Reading a nanobody interface on single-stranded DNA-binding protein, one trial at a time

The target is single-stranded DNA-binding protein, possibly one domain of it.

Target sequence: MLNVAILMGRLVADPELRHTPNDVSVTSFTLAVERSYVKSGTDRQADFIDVVAWRSTADFVCKYFRKGQLVAVQGSIQTRTYTDNNGNKRKAFEIVADHVHFADSKKNECNNNLYSKPQDTVENPDGFEELPDDEDLPF

Starting nanobody, numbered straight along the chain: QVQLQESGGGLVQAGGSLRLSCAASGNIFGYSLVGWYRQAPGKEREFVAGIRATVTDYADSVKGRFTISRDNAKNTVYLQMNSLKPEDTAVYYCAAEDIYENLAYWGQGTQVTVSS

Modelled complex:
């Protein structure tokens, strides 16, 4: 049967790599997906969508993606039922990722595909100081 | 206490086909990461194919020849094996993993023998 989900959003936290008892890589992460329509003068609204990846997709996500990055996910919807601490049955919805892609535009590309921009612009400026640690991601 | 039962193994000539089945005693396949693994004599167990929701993955050695599928109404997962080769000879195991409870269930295995 047809079951396809395609979404784009920002990671709400760094993904964490886990391994099953059979040593299968798994990661769960949440995307903040902003809604297309927001009334003027109101706070932005987002849907928080849980995504799960396994094997090489999980390894890829955990290696390259961090909190705040914009990612695109193609996959399918899976539901599960669980029992909460009060003994009540609950239902969860998750996207099982098939493909995960970078969706951010980066000023300093490692790849020569964006020759229309000059190289190395320091992000930002001035108003705030650059952090002196490894928040600058290599790409 | 979930139990998995494989079936459909046997002896087949090279180039032939078999379909393995894995039936579960409980309803765990709707949300589990389900996989087929195989172990030839004297070798380590290796991943063959896996499925979760509609997302599938295969070992490179079987891509294009094997197809994993699931029938939730029958609580059964299948491995369709086509174009079998002698190197596919192994005991094939079904496993289901509940990644939220960190539990894994294994079947007893079914022998597949491919003669040249």
């Amino acid at each position: 049967m047809l079951n396809v989900a395609i979404l784009m959003g920002r990671l709400v936290a760094d993904p964490e790599l886990r391994h099953t008892p059979n040593d299968v890589s798994v990661t769960s992460f949440t995307l903040a997906v902003e809604r297309s329509y927001v009334k003027s003068g109101t706070d932005r609204q987002a849907d928080f969508i849980d995504v799960v990846a396994w094997r090489s997709t999980a390894d890829f996500v955990c290696k390259y993606f961090r909190k705040g990055q914009l990612v695109a996910v193609q996959g399918s919807i899976q539901t599960r039922t669980y029992t909460d601490n009060n003994g009540n049955k609950r239902k969860a919805f998750e996207i099982v990722a098939d493909h995960v892609h970078f969706a951010d535009s980066k000023k300093n590309e490692c790849n020569n595909n964006l020759y229309s921009k000059p190289q190395d612009t320091v992000e930002n400026p001035d108003g705030f100081e650059e952090l002196p640690d490894d928040e600058d991601l290599p790409f | 206490q979930v139990q998995l039962q494989e079936s459909g193994g046997g002896l087949v000539q090279a180039g032939g086909s078999l379909r393995l089945s894995c039936a579960a005693s409980g309803n765990i396949f709707g949300y589990s990461l389900v996989g087929w693994y195989r172990q030839a004599p004297g070798k380590e167990r290796e991943f063959v194919a896996g499925i979760r929701a509609t997302v599938t993955d295969y070992a490179d050695s079987v891509k294009g020849r094997f197809t994993i599928s699931r029938d939730n109404a029958k609580n059964t997962v299948y491995l369709q094996m086509n174009s079998l080769k002698p190197e596919d000879t192994a005991v094939y195991y079904c496993a289901a993993e509940d990644i939220y409870e960190n539990l894994a269930y294994w079947g007893q295995g079914t022998q597949v023998t491919v003669s040249s």

Every structure here, and every gain, loss or tie, is a computed estimate rather than a measurement, so whether any of these designs really binds is unknown.

Trial 1. Explain what L33->V and D57->Q, made together, do to the binding of the nanobody. The parent is the starting design. Its L33, in CDR1, lies against target residues V24 and W54. Its D57, in CDR2, rests on W54 and R55 and forms a salt bridge with R55.

Prediction: They impair binding, and the parent stays. The modelled complex is too uncertain to show what V33 and Q57 touch. A likely factor is charge, since glutamine is neutral and cannot keep the salt bridge with R55. The trial doesn't separate that from the trimmed side chain at 33.

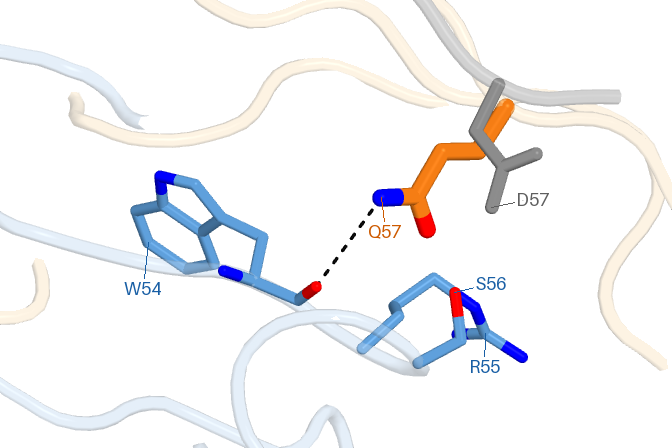
D57->Q beside target residues W54, R55 and S56, with the old side chain in gray, the new one in orange and the target in blue. In every panel, a dashed line is a polar contact in that particular model; the description keeps to bonds found in a majority of the models.

Trial 2. After N102->Y, how well does this nanobody bind? N102 is in CDR3, where it sits against the target's P21. The swap replaces a small polar side chain with a large aromatic one.

Prediction: Probably less well than before, so the parent is unchanged. No trustworthy placement comes out for Y102, and the contacts therefore don't explain the loss. An aromatic ring can often sit well against a proline, but that general rule doesn't settle this case.

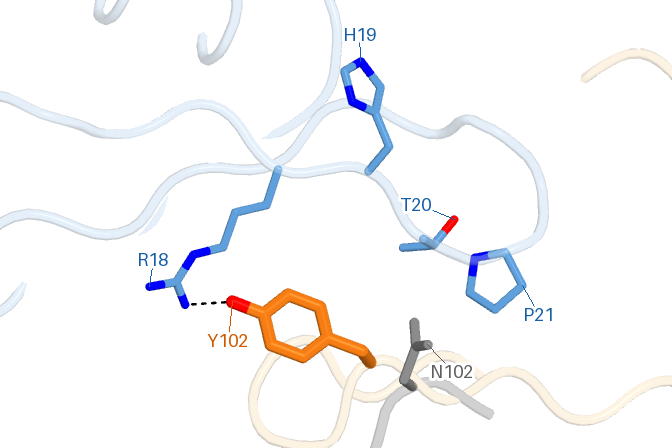
N102->Y beside target residues R18, H19, T20 and P21.

Trial 3. Do G30->K and V55->F cost us anything in binding to the target? G30, in CDR1, makes a hydrogen bond to the target's Q78 through its backbone. V55, in CDR2, nestles against W54, V96 and D98.

Prediction: Yes, binding is lost, and the parent is kept. The model gives no dependable contacts for either new residue. Phenylalanine is much bulkier than valine and may not fit the same space, but lysine arrives at position 30 in the same trial, so neither swap can be blamed alone.

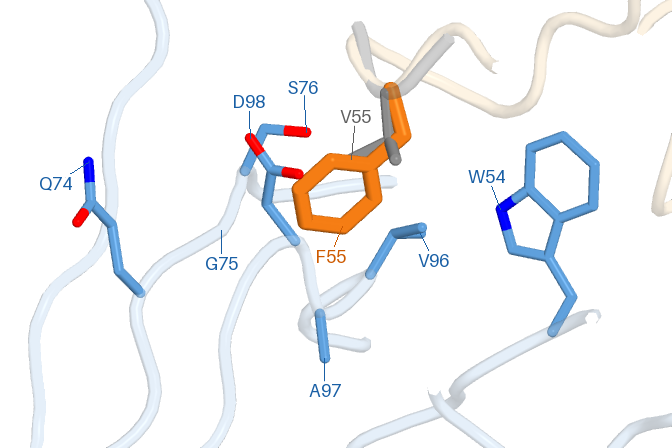
V55->F laid onto the earlier design's pose, with target residues W54, Q74, G75, S76, V96, A97 and D98.

Trial 4. Explain what G30->R and E97->K do to the binding of the nanobody. G30 is again the CDR1 residue whose backbone bonds to Q78. E97, in CDR3, has a busier role: its side chain hydrogen-bonds to T20 and N22, and to the backbone of N22.

Prediction: They impair binding, and the same parent goes forward. The new contacts can't be read with confidence. E97->K reverses the charge at a spot where the parent has several hydrogen bonds, which probably disturbs them. The share owed to G30->R stays unknown.

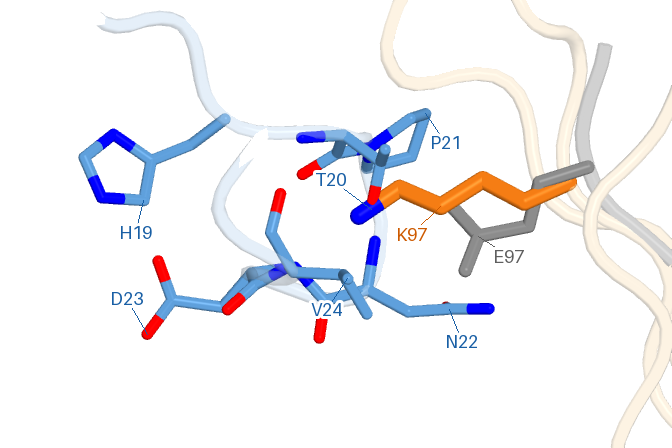
E97->K laid onto the earlier design's pose, with target residues H19, T20, P21, N22, D23 and V24.

Trial 5. After A53->L, how well does this nanobody bind? A53 is a small CDR2 residue resting on the target's Q78 and V96. Leucine keeps the position nonpolar but adds bulk.

Prediction: Probably less well than before, so the parent holds its place. The model doesn't settle on a clear position for L53, and nothing in the contacts accounts for the drop. On paper, a larger greasy side chain beside V96 could have helped.

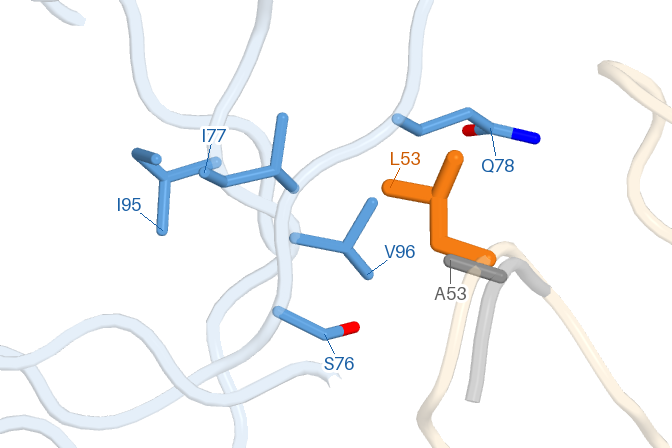
A53->L laid onto the earlier design's pose, with target residues S76, I77, Q78, I95 and V96.

Trial 6. Do V55->G and E97->D cost us anything in binding to the target? V55 supplies nonpolar contact with W54, V96 and D98 from CDR2. E97 holds T20 and N22 from CDR3. The first swap removes a side chain, and the second keeps the negative charge on a shorter one.

Prediction: Yes, binding is lost, and the parent doesn't change. New contacts are not resolved well enough to describe. Glycine has no side chain to replace valine's nonpolar contact, and aspartate may be too short to do glutamate's job. Either or both could be responsible.

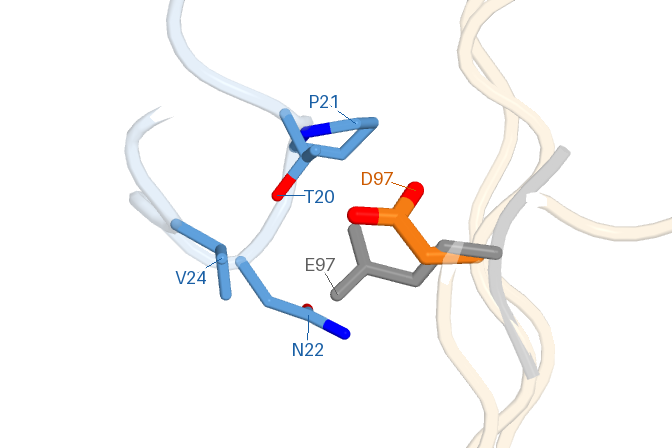
E97->D laid onto the earlier design's pose, with target residues T20, P21, N22 and V24.

Trial 7. Explain what Y31->S and L103->V do to the binding of the nanobody. Both residues touch the target only lightly: Y31, in CDR1, grazes Q78, T79 and R80, while L103, in CDR3, brushes P21.

Prediction: They enhance binding, and the design carrying S31 and V103 becomes the new parent. S31 still grazes Q78, and V103 still brushes P21. The one clear addition is elsewhere, where V55 now also rests on the target's A97. That may contribute, but the contacts don't show how either swap brings it about, or which of the two matters.

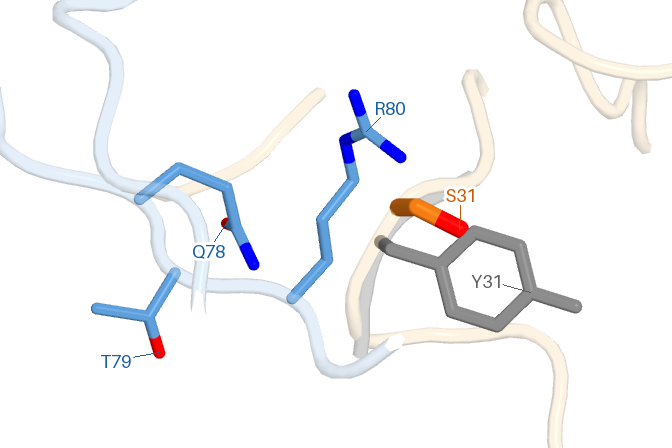
Y31->S beside target residues Q78, T79 and R80.

Trial 8. After A53->G and T56->I, how well does this nanobody bind? Both positions are in CDR2. A53 lies on Q78 and V96, and T56 makes only slight contact with W54.

Prediction: Probably far less well than before, so the parent with S31 and V103 stays. The complex is modelled too loosely to list new contacts. A53->G takes away the small nonpolar side chain facing V96, which is a plausible part of the loss, but T56->I changes at the same time and its effect can't be separated.

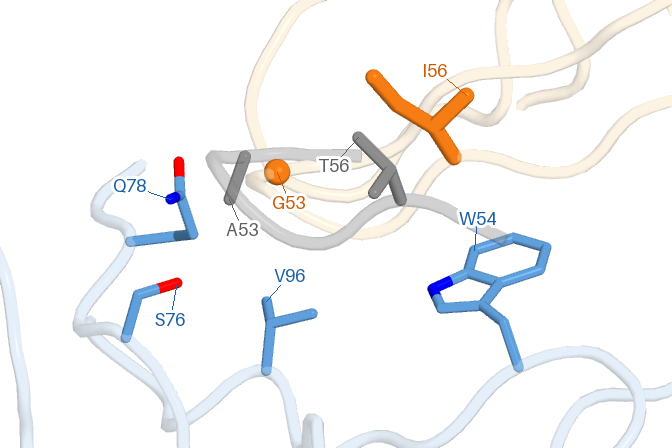
A53->G and T56->I beside target residues W54, S76, Q78 and V96.

Trial 9. Does N102->Y cost us anything in binding to the target? This swap was tried in Trial 2, and now it is made on the newer parent. N102 still sits against P21 from CDR3.

Prediction: Yes, binding is lost, and the parent remains. This time the new residue can be seen: Y102 reaches both T20 and P21, one more target residue than asparagine did. Meanwhile W106, a framework residue, loses its hydrogen bond to the target's N22. The loss of that bond may outweigh the added contact.

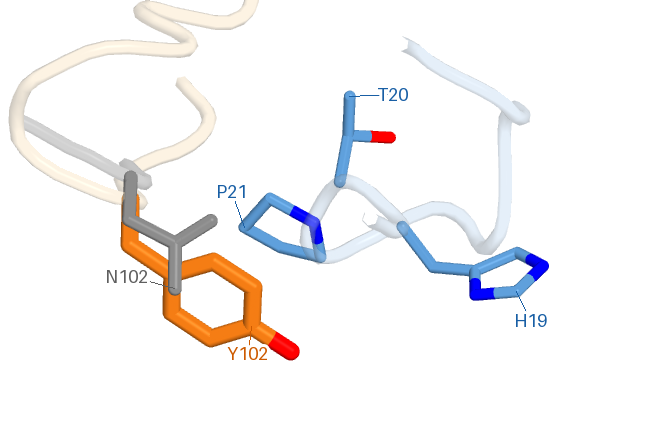
N102->Y, made on the newer parent, beside target residues H19, T20 and P21.

Trial 10. Explain what R52->E does to the binding of the nanobody. R52, in CDR2, lies against W54 and forms a salt bridge with the target's E94. The swap turns a positive side chain into a negative one.

Prediction: It impairs binding severely, and the parent is retained. No reliable contacts emerge for E52. The likely reason is charge: a glutamate here would face the target's own glutamate, so attraction gives way to repulsion.

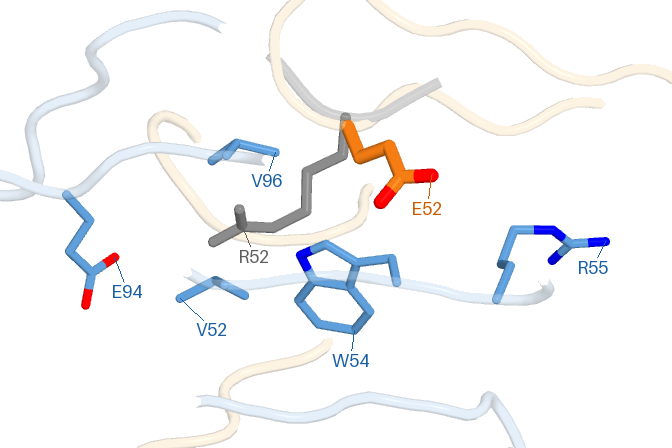
R52->E beside target residues V52, W54, R55, E94 and V96.

Trial 11. After R52->L, how well does this nanobody bind? The position is the same, with R52 against W54 and paired with E94. Leucine has no charge, so the salt bridge must go.

Prediction: Probably better than before, and the design with L52 becomes the new parent. L52 lies against W54 and V96. Elsewhere, Y37 gains contact with N22 and Y100 with E94, while G30 loses its backbone hydrogen bond to Q78. The likely reason is that a nonpolar side chain suits W54 and V96 well enough to make up for the lost salt bridge.

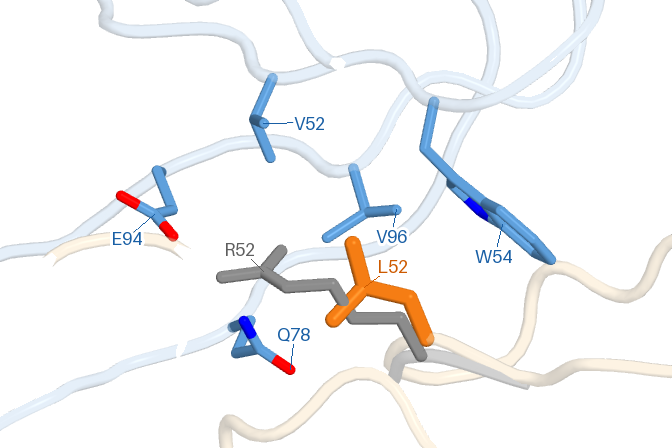
R52->L beside target residues V52, W54, Q78, E94 and V96.

Trial 12. Do V55->I and T56->R cost us anything in binding to the target? Both are in CDR2. V55 sits among W54, V96 and D98, and T56 lightly touches W54. Isoleucine is only a little larger than valine, whereas arginine is far larger than threonine and carries a positive charge.

Prediction: Yes, a great deal of binding is lost, and the parent with L52 stays. The new side chains have no dependable placement. The bulk and charge of R56 look the more drastic change, but that is only a guess while the two swaps come together.

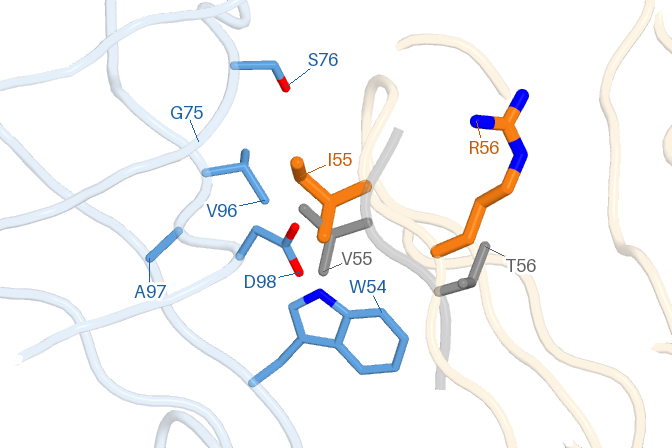
V55->I and T56->R beside target residues W54, G75, S76, V96, A97 and D98.

Trial 13. Explain what S31->D and L52->F do to the binding of the nanobody. S31, in CDR1, grazes Q78, T79 and R80. L52, in CDR2, rests on W54 and V96.

Prediction: They leave binding about unchanged, so the parent is kept. D31 grazes the same three residues, with no salt bridge to R80 in the model. F52 keeps W54 and V96 and adds V52. Both leucine and phenylalanine are nonpolar, which probably explains why this surface accepts either, although the pairing could hide a small gain offset by a small loss.

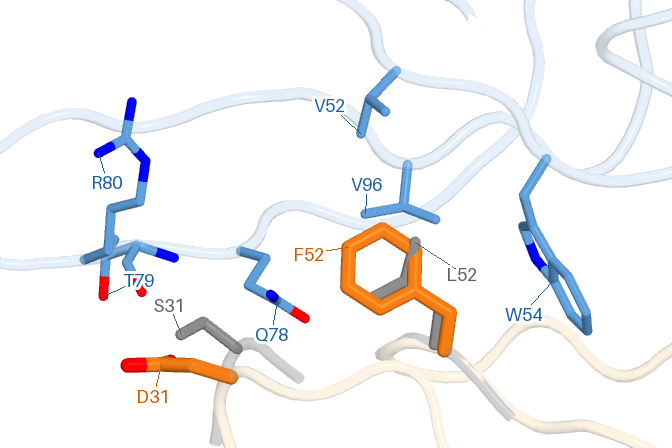
L52->F and S31->D beside target residues V52, W54, Q78, T79, R80 and V96.

Trial 14. After Y100->I, how well does this nanobody bind? Y100, in CDR3, lies against R80 and E94 and also hydrogen-bonds to E94. Isoleucine is nonpolar and lacks tyrosine's ring and hydroxyl.

Prediction: Probably far less well than before, and the parent stands. I100 still touches R80, but both the contact and the hydrogen bond with E94 are gone. The likely reason is that isoleucine has no polar group to offer a charged glutamate.

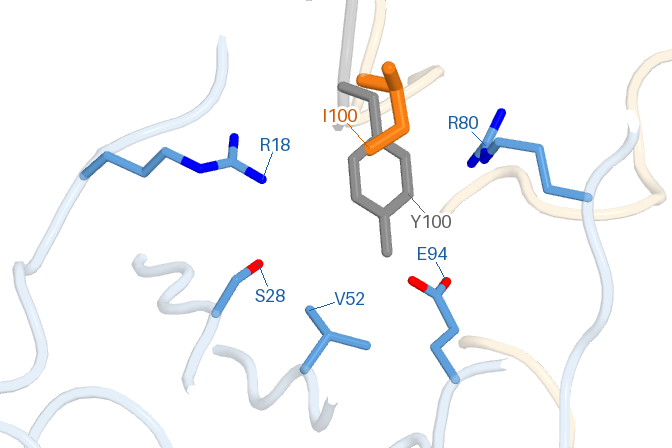
Y100->I beside target residues R18, S28, V52, R80 and E94.

Trial 15. Does T54->L cost us anything in binding to the target? T54, in CDR2, sits against S76 and hydrogen-bonds to it. Leucine is larger and can't make that bond with its side chain.

Prediction: No cost; binding holds at about the same level, and the parent is left as it is. L54 keeps its contact with S76 and adds one with N3, while the hydrogen bond disappears. The extra contact probably makes up for the lost bond.

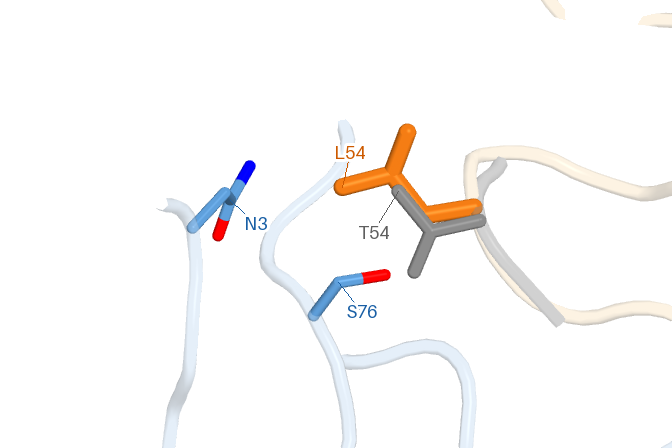
T54->L beside target residues N3 and S76.

Trial 16. Explain what D57->F does to the binding of the nanobody. D57, in CDR2, touches W54 and R55 and holds R55 in a salt bridge. Phenylalanine brings an aromatic ring but no charge.

Prediction: It impairs binding severely, and the parent remains in place. F57 has no contacts that can be trusted. As with the glutamine swap in Trial 1, the negative charge facing R55 is removed, and here no second swap shares the blame. Losing that charge is the likely reason.

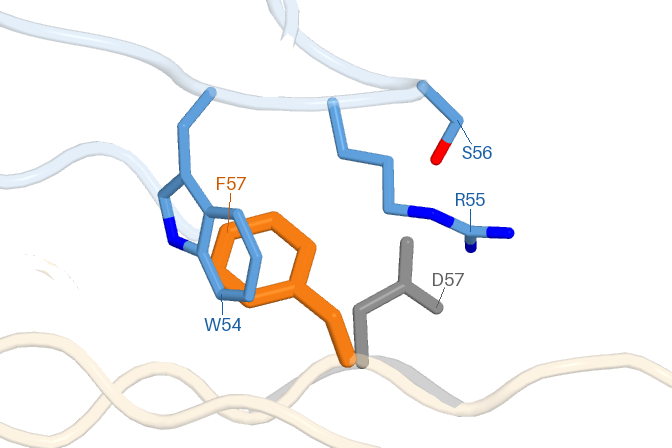
D57->F laid onto the earlier design's pose, with target residues W54, R55 and S56.

Trial 17. After A53->L and N102->Y, how well does this nanobody bind? A53, in CDR2, rests on Q78 and V96, and N102, in CDR3, on P21. Each swap has been tried alone on an earlier parent, and now they are made together on the parent with S31, L52 and V103.

Prediction: Probably better than before, and this design becomes the new parent. L53 spreads over S76, I77, Q78 and V96, while Y102 covers T20 and P21. Also, D57 gains a hydrogen bond to the backbone of S56, and I99 gains contact with V52. The likely reason is the wider nonpolar and aromatic contact. Each swap alone was predicted to weaken an earlier parent, so the benefit may depend on the pairing, on L52 being present, or on both.

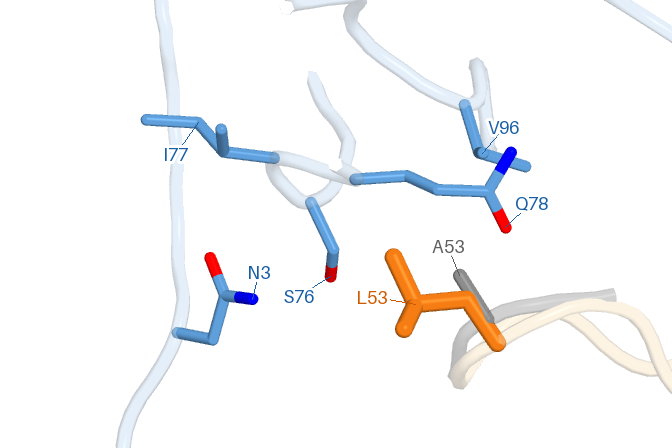
A53->L beside target residues N3, S76, I77, Q78 and V96.

That is the last trial, and its design is the overall best. It differs from the start by Y31->S, R52->L, A53->L, N102->Y and L103->V, and it is predicted to bind far better than the start. Its modelled interface deserves only moderate confidence.

Final nanobody: QVQLQESGGGLVQAGGSLRLSCAASGNIFGSSLVGWYRQAPGKEREFVAGILLTVTDYADSVKGRFTISRDNAKNTVYLQMNSLKPEDTAVYYCAAEDIYEYVAYWGQGTQVTVSS

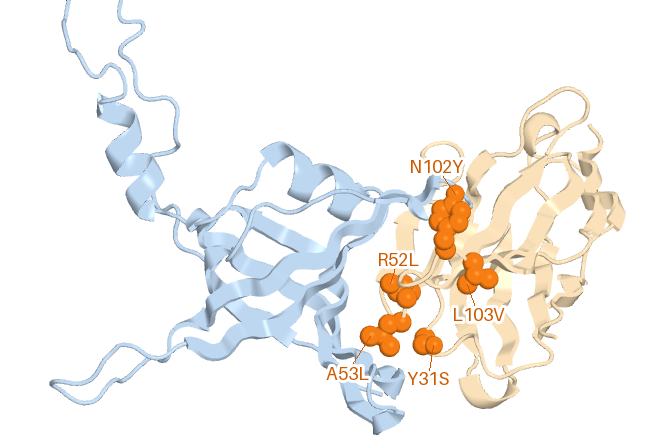
The whole final complex, with the target in pale blue, the binder in pale orange, and the side chains that differ from the start as orange spheres.

What does this target want from a binder? The predictions favor a nonpolar center with polar and charged contacts around it. At the center, the target's W54 and V96 favor a nonpolar side chain at binder position 52: leucine is predicted to beat arginine, phenylalanine does about as well as leucine in a paired trial, and glutamate, close to the target's E94, is the one to avoid. Position 53 can take leucine in the final setting, together with Y102, but neither swap helped when tried alone earlier. It is worth retesting a failed swap after its surroundings change.

Around that center, the predictions favor keeping D57, whose negative charge faces the target's R55; both replacements without a charge lost ground. They also favor a tyrosine at 100, which can both touch and hydrogen-bond to E94. E97 looks worth keeping for its hydrogen bonds to T20 and N22, and V55 for its contact with W54 and V96, though every swap at those two positions came with another, so the evidence is softer. The same doubt covers position 30, where lysine and arginine each appeared in a losing pair, and position 56, where isoleucine and arginine did too. Position 54 is more forgiving, with threonine and leucine predicted to be about equal.